The starting design was an 86-residue helical minibinder, modelled with its fourth helix lying against hemoglobin-like protein HbO from Photobacterium aphoticum.

Target sequence: MQPDFSDISSVIHRDIPAFAPGEQLLQEMGGEQGIATLVEGFYHAMDTLPEAQKIRLLYDEDLTDAKAKLAMFLQAWMAGQTPSSTHTPPEDWTHLTFGMAEKQAWLACMQKALDVQGLDSLFVRYLMVQFTLLAETCRNQP

Starting design: MDFEEVLRFLELGDKRIIAPLKYLIKAIEREKDDPEFREKFLYFILAMVKEEIEEEEEDDEESIEEVIIIFQAAFNAYRWLLKQRR

Structure prediction before any mutation:
């Protein structure tokens, strides 16, 4: 039995966003500036959240390189580009212990950074689901 | 990581979300790399959301909107992960 698109259109016409990778997603994030703001907030949360103390130790004291790598990753990923086979923030941890506690701390930092940007709540939900999947690809311990 | 594992980490305990996501897993496994796959799954997901709206006496549009967003995010992330593996 095939679904009826006309019925779904009446529900969706209530302004339910259709998010997909590409220029529209980047614009929703606020472009390169929005991503830069997110990255700054993410690492700020990593310096301040108690549950992030262990994952912070995976990074150098100087976060300049980490911030640049995450910004490049997010720009490419939100644009729908083929992922780099080189290091990304989750992939930088594949050589270190990254378990459930580290994954949850990483996601907590991302959630906090997104909360302060004033983004649409459904968009934040969309991003957090995707970040959860991305962080899980890097988990190598219980 | 397979798609079922992804859905388990997104599990929210709500039966309105679990049943459509399990069906999505099975459909994805049968229709790998099908150019028409997105339309088939979009039809299916939208029909599932419609049924949940019709089953509720009082409208909970925000809950239904969240289900739609979760499906969009999971589908897009799963497609991205498949590209990563080549």
């Amino acid at each position: 039995m095939q679904p009826d698109f006309s019925d779904i259109s009446s529900v969706i016409h209530r302004d339910i966003p259709a998010f997909a990778p590409g220029e529209q997603l980047l614009q929703e994030m606020g472009g390169e500036q929005g991503i830069a703001t997110l990255v700054e907030g993410f690492y700020h949360a990593m310096d301040t959240l108690p549950e992030a103390q262990k994952i912070r130790l995976l990074y150098d004291e100087d976060l300049t390189d980490a911030k640049a790598k995450l910004a490049m990753f997010l720009q490419a990923w939100m644009a729908g580009q083929t992922p780099s086979s080189t290091h990304t923030p989750p992939e930088d941890w594949t050589h270190l212990t990254f378990g459930m506690a580290e994954k949850q701390a990483w996601l907590a930092c991302m959630q906090k950074a997104l909360d302060v940007q004033g983004l649409d709540s459904l968009f934040v939900r969309y991003l957090m689901v995707q970040f959860t999947l991305l962080a899980e690809t890097c988990r190598n311990q219980p | 990581m397979d798609f079922e594992e992804v859905l388990r980490f997104l599990e929210l305990g709500d039966k309105r979300i679990i049943a459509p996501l399990k069906y999505l897993i099975k459909a994805i496994e049968r229709e790998k790399d099908d150019p028409e796959f997105r339309e088939k799954f979009l039809y299916f997901i939208l029909a599932m959301v419609k049924e949940e709206i019709e089953e509720e006496e009082e409208d909970d549009e925000e809950s239904i909107e969240e289900v739609i967003i979760i499906f969009q995010a999971a589908f897009n992330a799963y497609r991205w992960l498949l590209k990563q593996r080549r």

At one end of that helix, binder E61 and E66 formed salt bridges with target R14 and R125. In the middle, binder I69 sat among target F19, L122, R125 and Y126, while binder Q72 and N76 hydrogen-bonded to the backbone of the target loop around F19. At the other end, binder W80 rested against target F73, W77 and P83. All structures and outcomes here came from computer prediction, not from experiment.

The first trial, E61Q/I68R, ranked worse than the starting design. The changes removed the charge that paired with target R14 and put an arginine where isoleucine had lain against target I16. Either could have hurt, but no reliable pose emerged to show how.

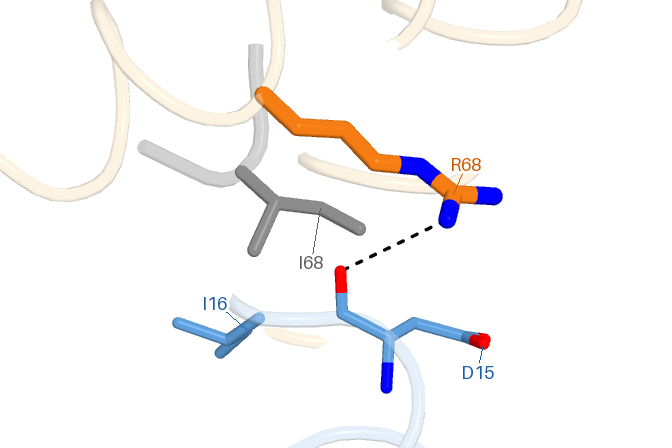
I68R near target D15 and I16, with the old side chain in gray, the new one in orange and target residues in blue. Each close-up shows one of several predicted models, with close polar atoms joined by dashes; only those that persist from model to model count as bonds in the text.

Y23A/N76H was predicted to be very helpful and became the current lead. Binder Y23 had made no consistent contact, and the alanine only grazed target P3. Like the asparagine, H76 hydrogen-bonded to target Y126 and touched P21, but it traded the backbone bond to F19 for contact with A20. Binder F44 also reached target E136. A flat, polar ring may suit this loop, and removing the tyrosine may have let the binder settle closer, but the two effects were not separated.

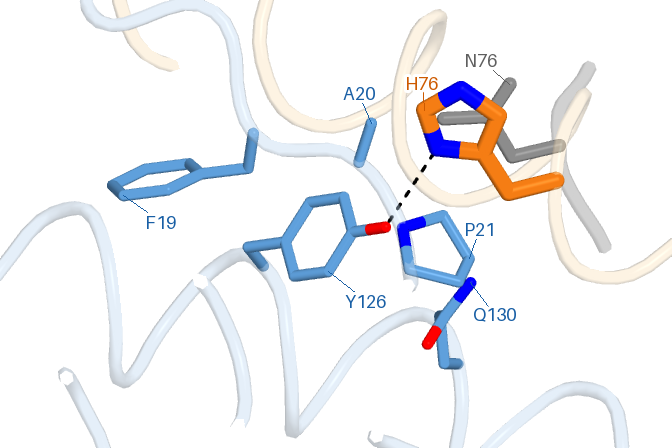
N76H with target F19, A20, P21, Y126 and Q130.

A27I/I69Y ranked far worse than the current lead and gave no dependable pose. Binder A27 had touched target P3, and I69 had nestled among target F19, L122, R125 and Y126. Both replacements were larger, so crowding was a plausible cause.

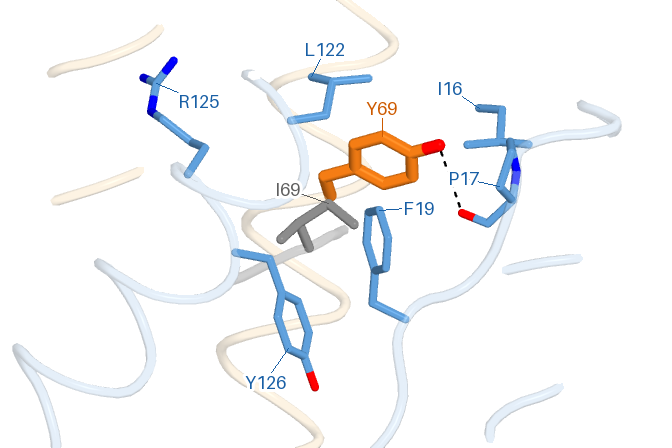
I69Y with target I16, P17, F19, L122, R125 and Y126.

G13E/I17N was predicted to be harmless, ranking about level with the current lead, and was not kept. Binder position 13, in a loop, had no lasting target contact as either residue. N17 brushed target V11, I12 and H13, where the isoleucine had made no regular contact, and binder L24 gained target I8. These additions apparently counted for little.

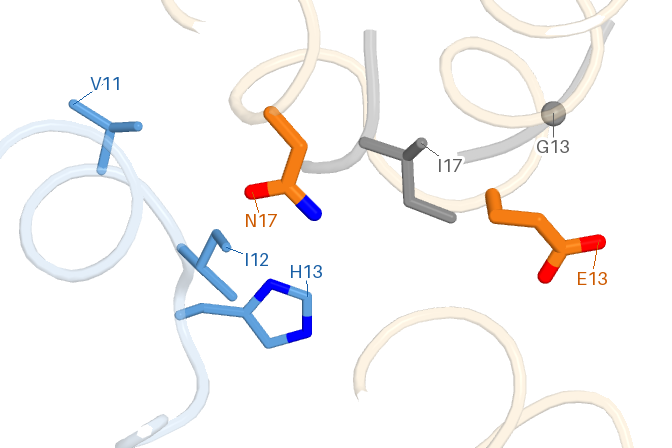
I17N and G13E near target V11, I12 and H13, with the old binder laid onto the new pose.

V6F/G13E was computed to be strongly favorable and became the current lead, carrying Y23A/N76H with it. Neither position held a contact with the target before or after. Elsewhere, binder M48 met target T132, binder D59 formed a salt bridge with target R14, and binder E65 touched target L122, while binder E66 lost its packing against target R125. The effect was presumably indirect, perhaps through the arrangement of the binder's helices. G13E had brought no gain alongside I17N, which pointed toward V6F, though that change was never tried alone.

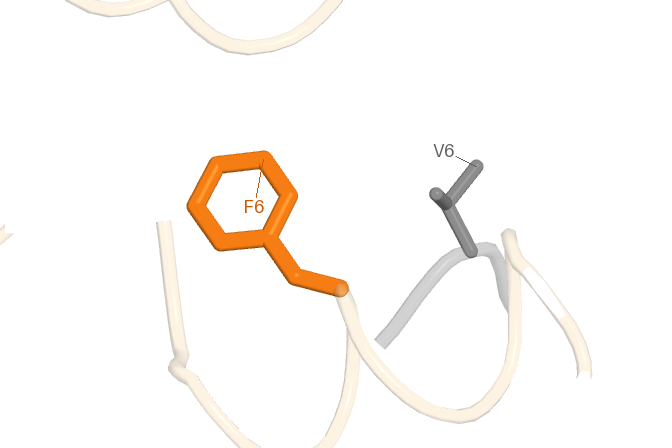
V6F with the old binder laid onto the new pose and no target residue close enough to be drawn.

W80R/K83A was predicted to be very harmful. Binder W80 had spread across target F73, W77, P83 and L134, whereas the arginine reached only W77, touching it and hydrogen-bonding to its backbone. A83 lost the lysine's faint contact with target T82, and binder R16, P20 and A27 came off the target's N-terminal segment. A slender, charged side chain was probably a poor substitute for a broad ring on this hydrophobic patch.

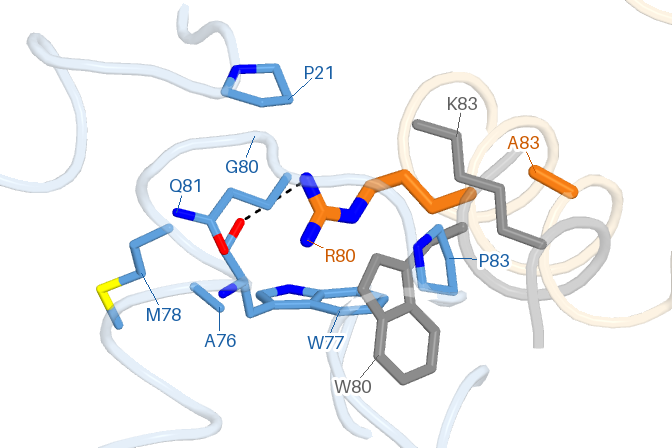
W80R and K83A near target P21, W77, Q81 and P83.

A23V/F75A ranked far below the current lead. Binder F75 had covered target M1, Q2 and P3, while the alanine touched F5 instead. V23 lay against target D7 and I8, where A23 had skimmed P3, D4 and F5, and binder A27 lost target P3. The target's N-terminal segment seemed to have been repositioned, whether by the missing ring, the bulkier valine or both.

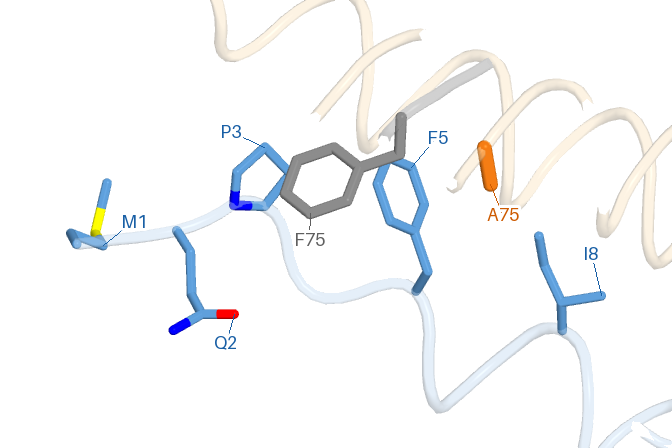
F75A with target M1, Q2, P3, F5 and I8.

E65K/W80R was computed to be highly unfavorable. The binder took a different pose, in which K65 touched target P17 and L122 but lacked the glutamate's salt bridge to R14 and its contact with I16. R80 again kept only target W77. Reversing a charge beside an arginine and removing the tryptophan could each have loosened one end of the helix.

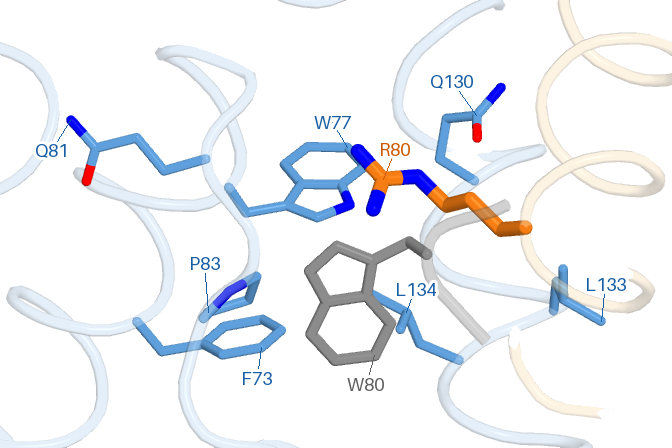
W80R with target F73, W77, Q81, P83, L133 and L134.

I53E/R86S ranked much worse. Neither original residue had engaged the target consistently. S86 did not either, and E53 only just reached target R14. Yet the pose shifted: binder M1 and F9 met target E136, binder F6 met target L133, and binder R16, P20 and A27 lost target V11, F5 and P3. Direct contacts did not explain this, although a charge in place of I53 might have disturbed the binder's own packing.

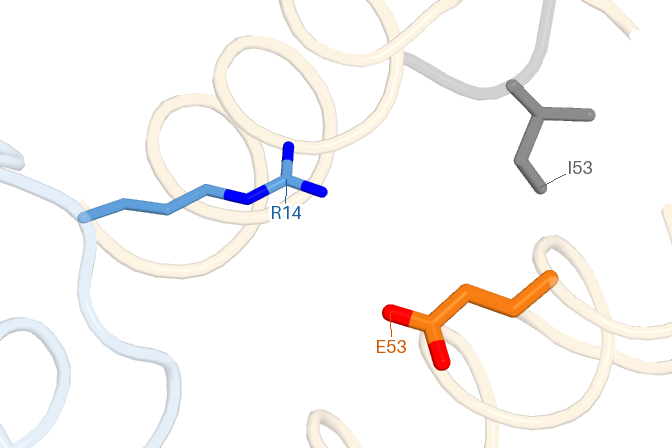
I53E near target R14, with the old binder laid onto the new pose.

The pair I53E/W80R was also predicted to be very harmful. E53 stayed clear of the target, and R80 retained only W77 from the tryptophan's patch. The pose moved similarly, bringing binder F6 and F9 onto target L133 and E136. Both changes had already appeared in poorly ranked designs, so neither could be singled out.

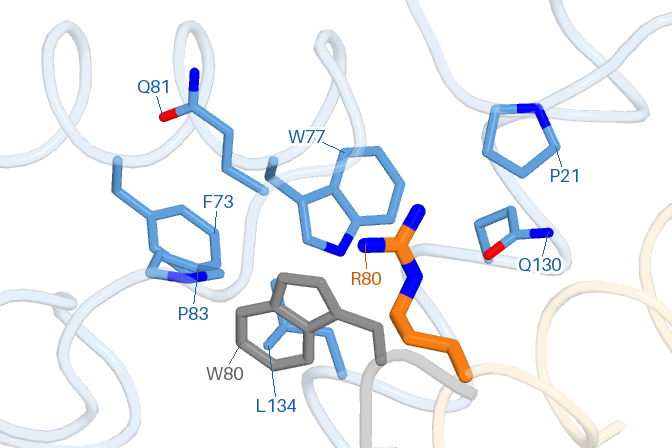
W80R with target P21, F73, W77, P83 and L134.

L10M/W80R was computed to be strongly unfavorable. In a shifted pose, M10 lay on target V129, T132 and L133, which the leucine had not engaged, and binder F9 hydrogen-bonded through its backbone to target K103. These gains evidently did not offset R80's retreat to target W77 alone and the loss of contacts with target P3, F5 and V11.

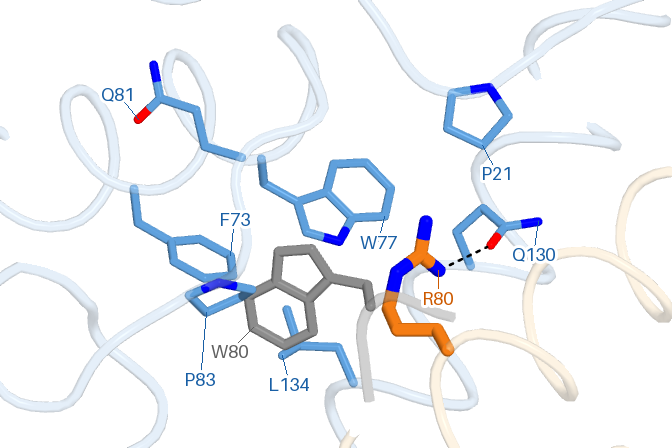
W80R beside target F73, W77, Q81, P83 and L134.

A27L/I64V ranked far worse. L27 touched target F5 instead of P3, and the shorter V64 touched target R14 instead of the hydrophobic I8 and I12. Binder R16 and P20 also lost target V11 and F5. Both changes kept hydrophobic side chains, suggesting that size mattered along this stretch of the target.

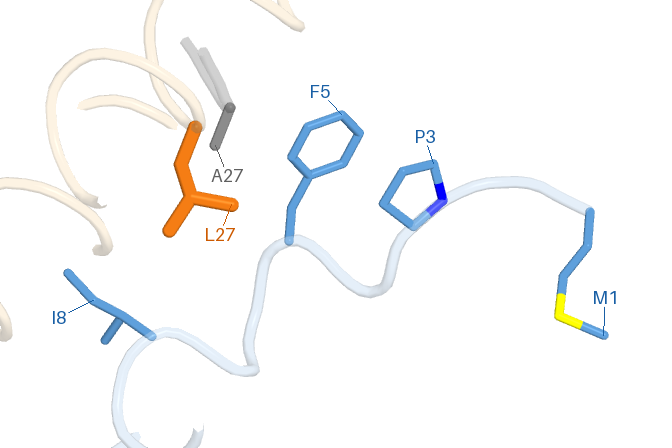
A27L with target M1, P3, F5 and I8.

For R16I/I70Q, the prediction was very unfavorable, and no trustworthy pose was found. Binder R16 had rested on target V11, and I70 on target R125 and V129. A polar amide probably fitted that valine poorly, though R16I may have contributed too.

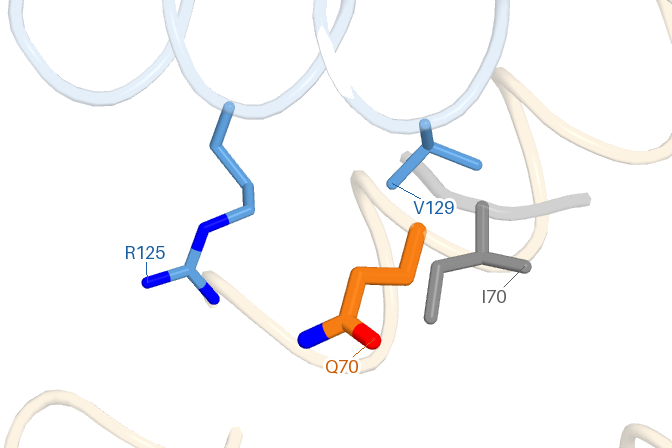
I70Q with target R125 and V129.

F71Y/F75L was predicted to be very harmful. Binder F71 had touched target F5, and F75 had covered the target's first residues, but neither replacement held a contact. Binder P20 lost target F5 as well. The added hydroxyl may have been unwelcome in a nonpolar spot, and leucine lacked the ring's broad face.

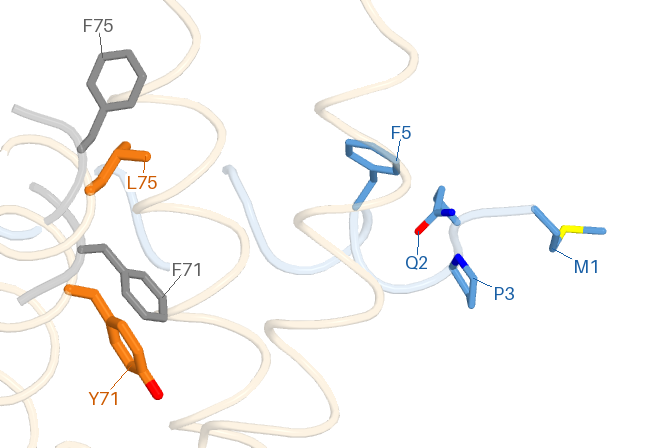
F75L and F71Y with target M1, Q2, P3 and F5.

A27V/I70T ranked much worse, without a pose reliable enough to interpret. It enlarged the residue facing target P3 and made the one facing target R125 and V129 smaller and more polar. This matched the earlier trials at both positions, though it isolated neither.

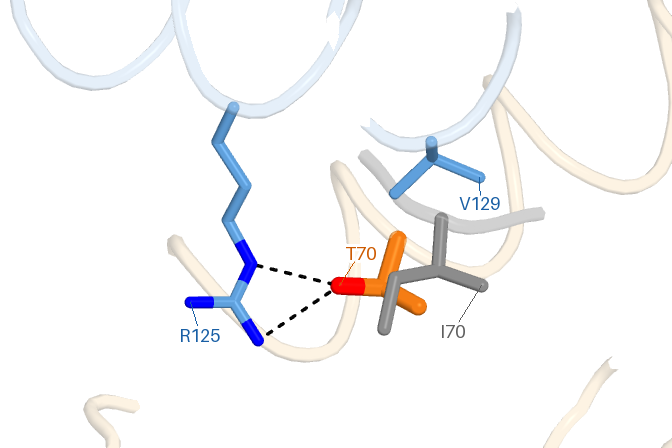
I70T with target R125 and V129.

I45L/F75I was computed to be highly unfavorable. L45 lost the isoleucine's contact with target L133, and I75 kept only target P3. Binder H76 left target A20 and gained W77, while binder W80 lost target L134. Even these conservative changes seemed to unsettle the fit, and like alanine and leucine, isoleucine did not reproduce the coverage of binder F75.

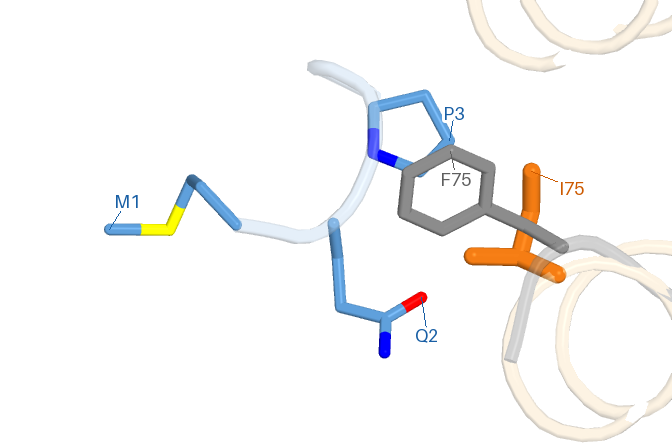
F75I with target M1, Q2 and P3.

The best design overall was V6F/G13E/Y23A/N76H, which ranked far better than the start and had a confidently predicted interface.

Final design: MDFEEFLRFLELEDKRIIAPLKALIKAIEREKDDPEFREKFLYFILAMVKEEIEEEEEDDEESIEEVIIIFQAAFHAYRWLLKQRR

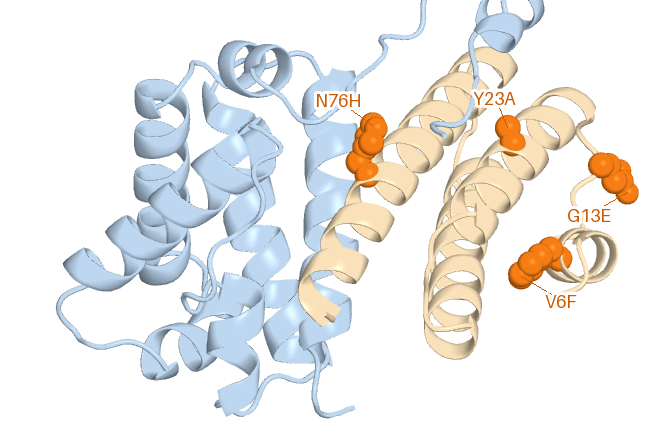
The final complex, with the target in pale blue, the binder in pale orange and side chains that differ from the start as orange spheres.

Changes were always tested in pairs, so preferences at single positions remained inferences. The predictions favored an interface carried by the binder's fourth helix: tryptophan at 80 for target F73, W77, P83 and L134, phenylalanines at 71 and 75 for the target's N-terminus, and isoleucines at 64, 68, 69 and 70 for the largely nonpolar surface formed by target I8, I12, I16, F19, L122 and V129. Binder Q72 and H76 supplied hydrogen bonds to the target's loop backbone and Y126, while binder E52, D59, E65 and E66 paired with target R14 and R125. Supporting this helix, the predictions favored alanines at binder 23 and 27, isoleucines at 45 and 53, and F6 with E13 away from the interface. They went against charged or polar replacements for the hydrophobic contacts, loss of the aromatic rings, added bulk at binder 27 or 69, and removal of negative charge near target R14.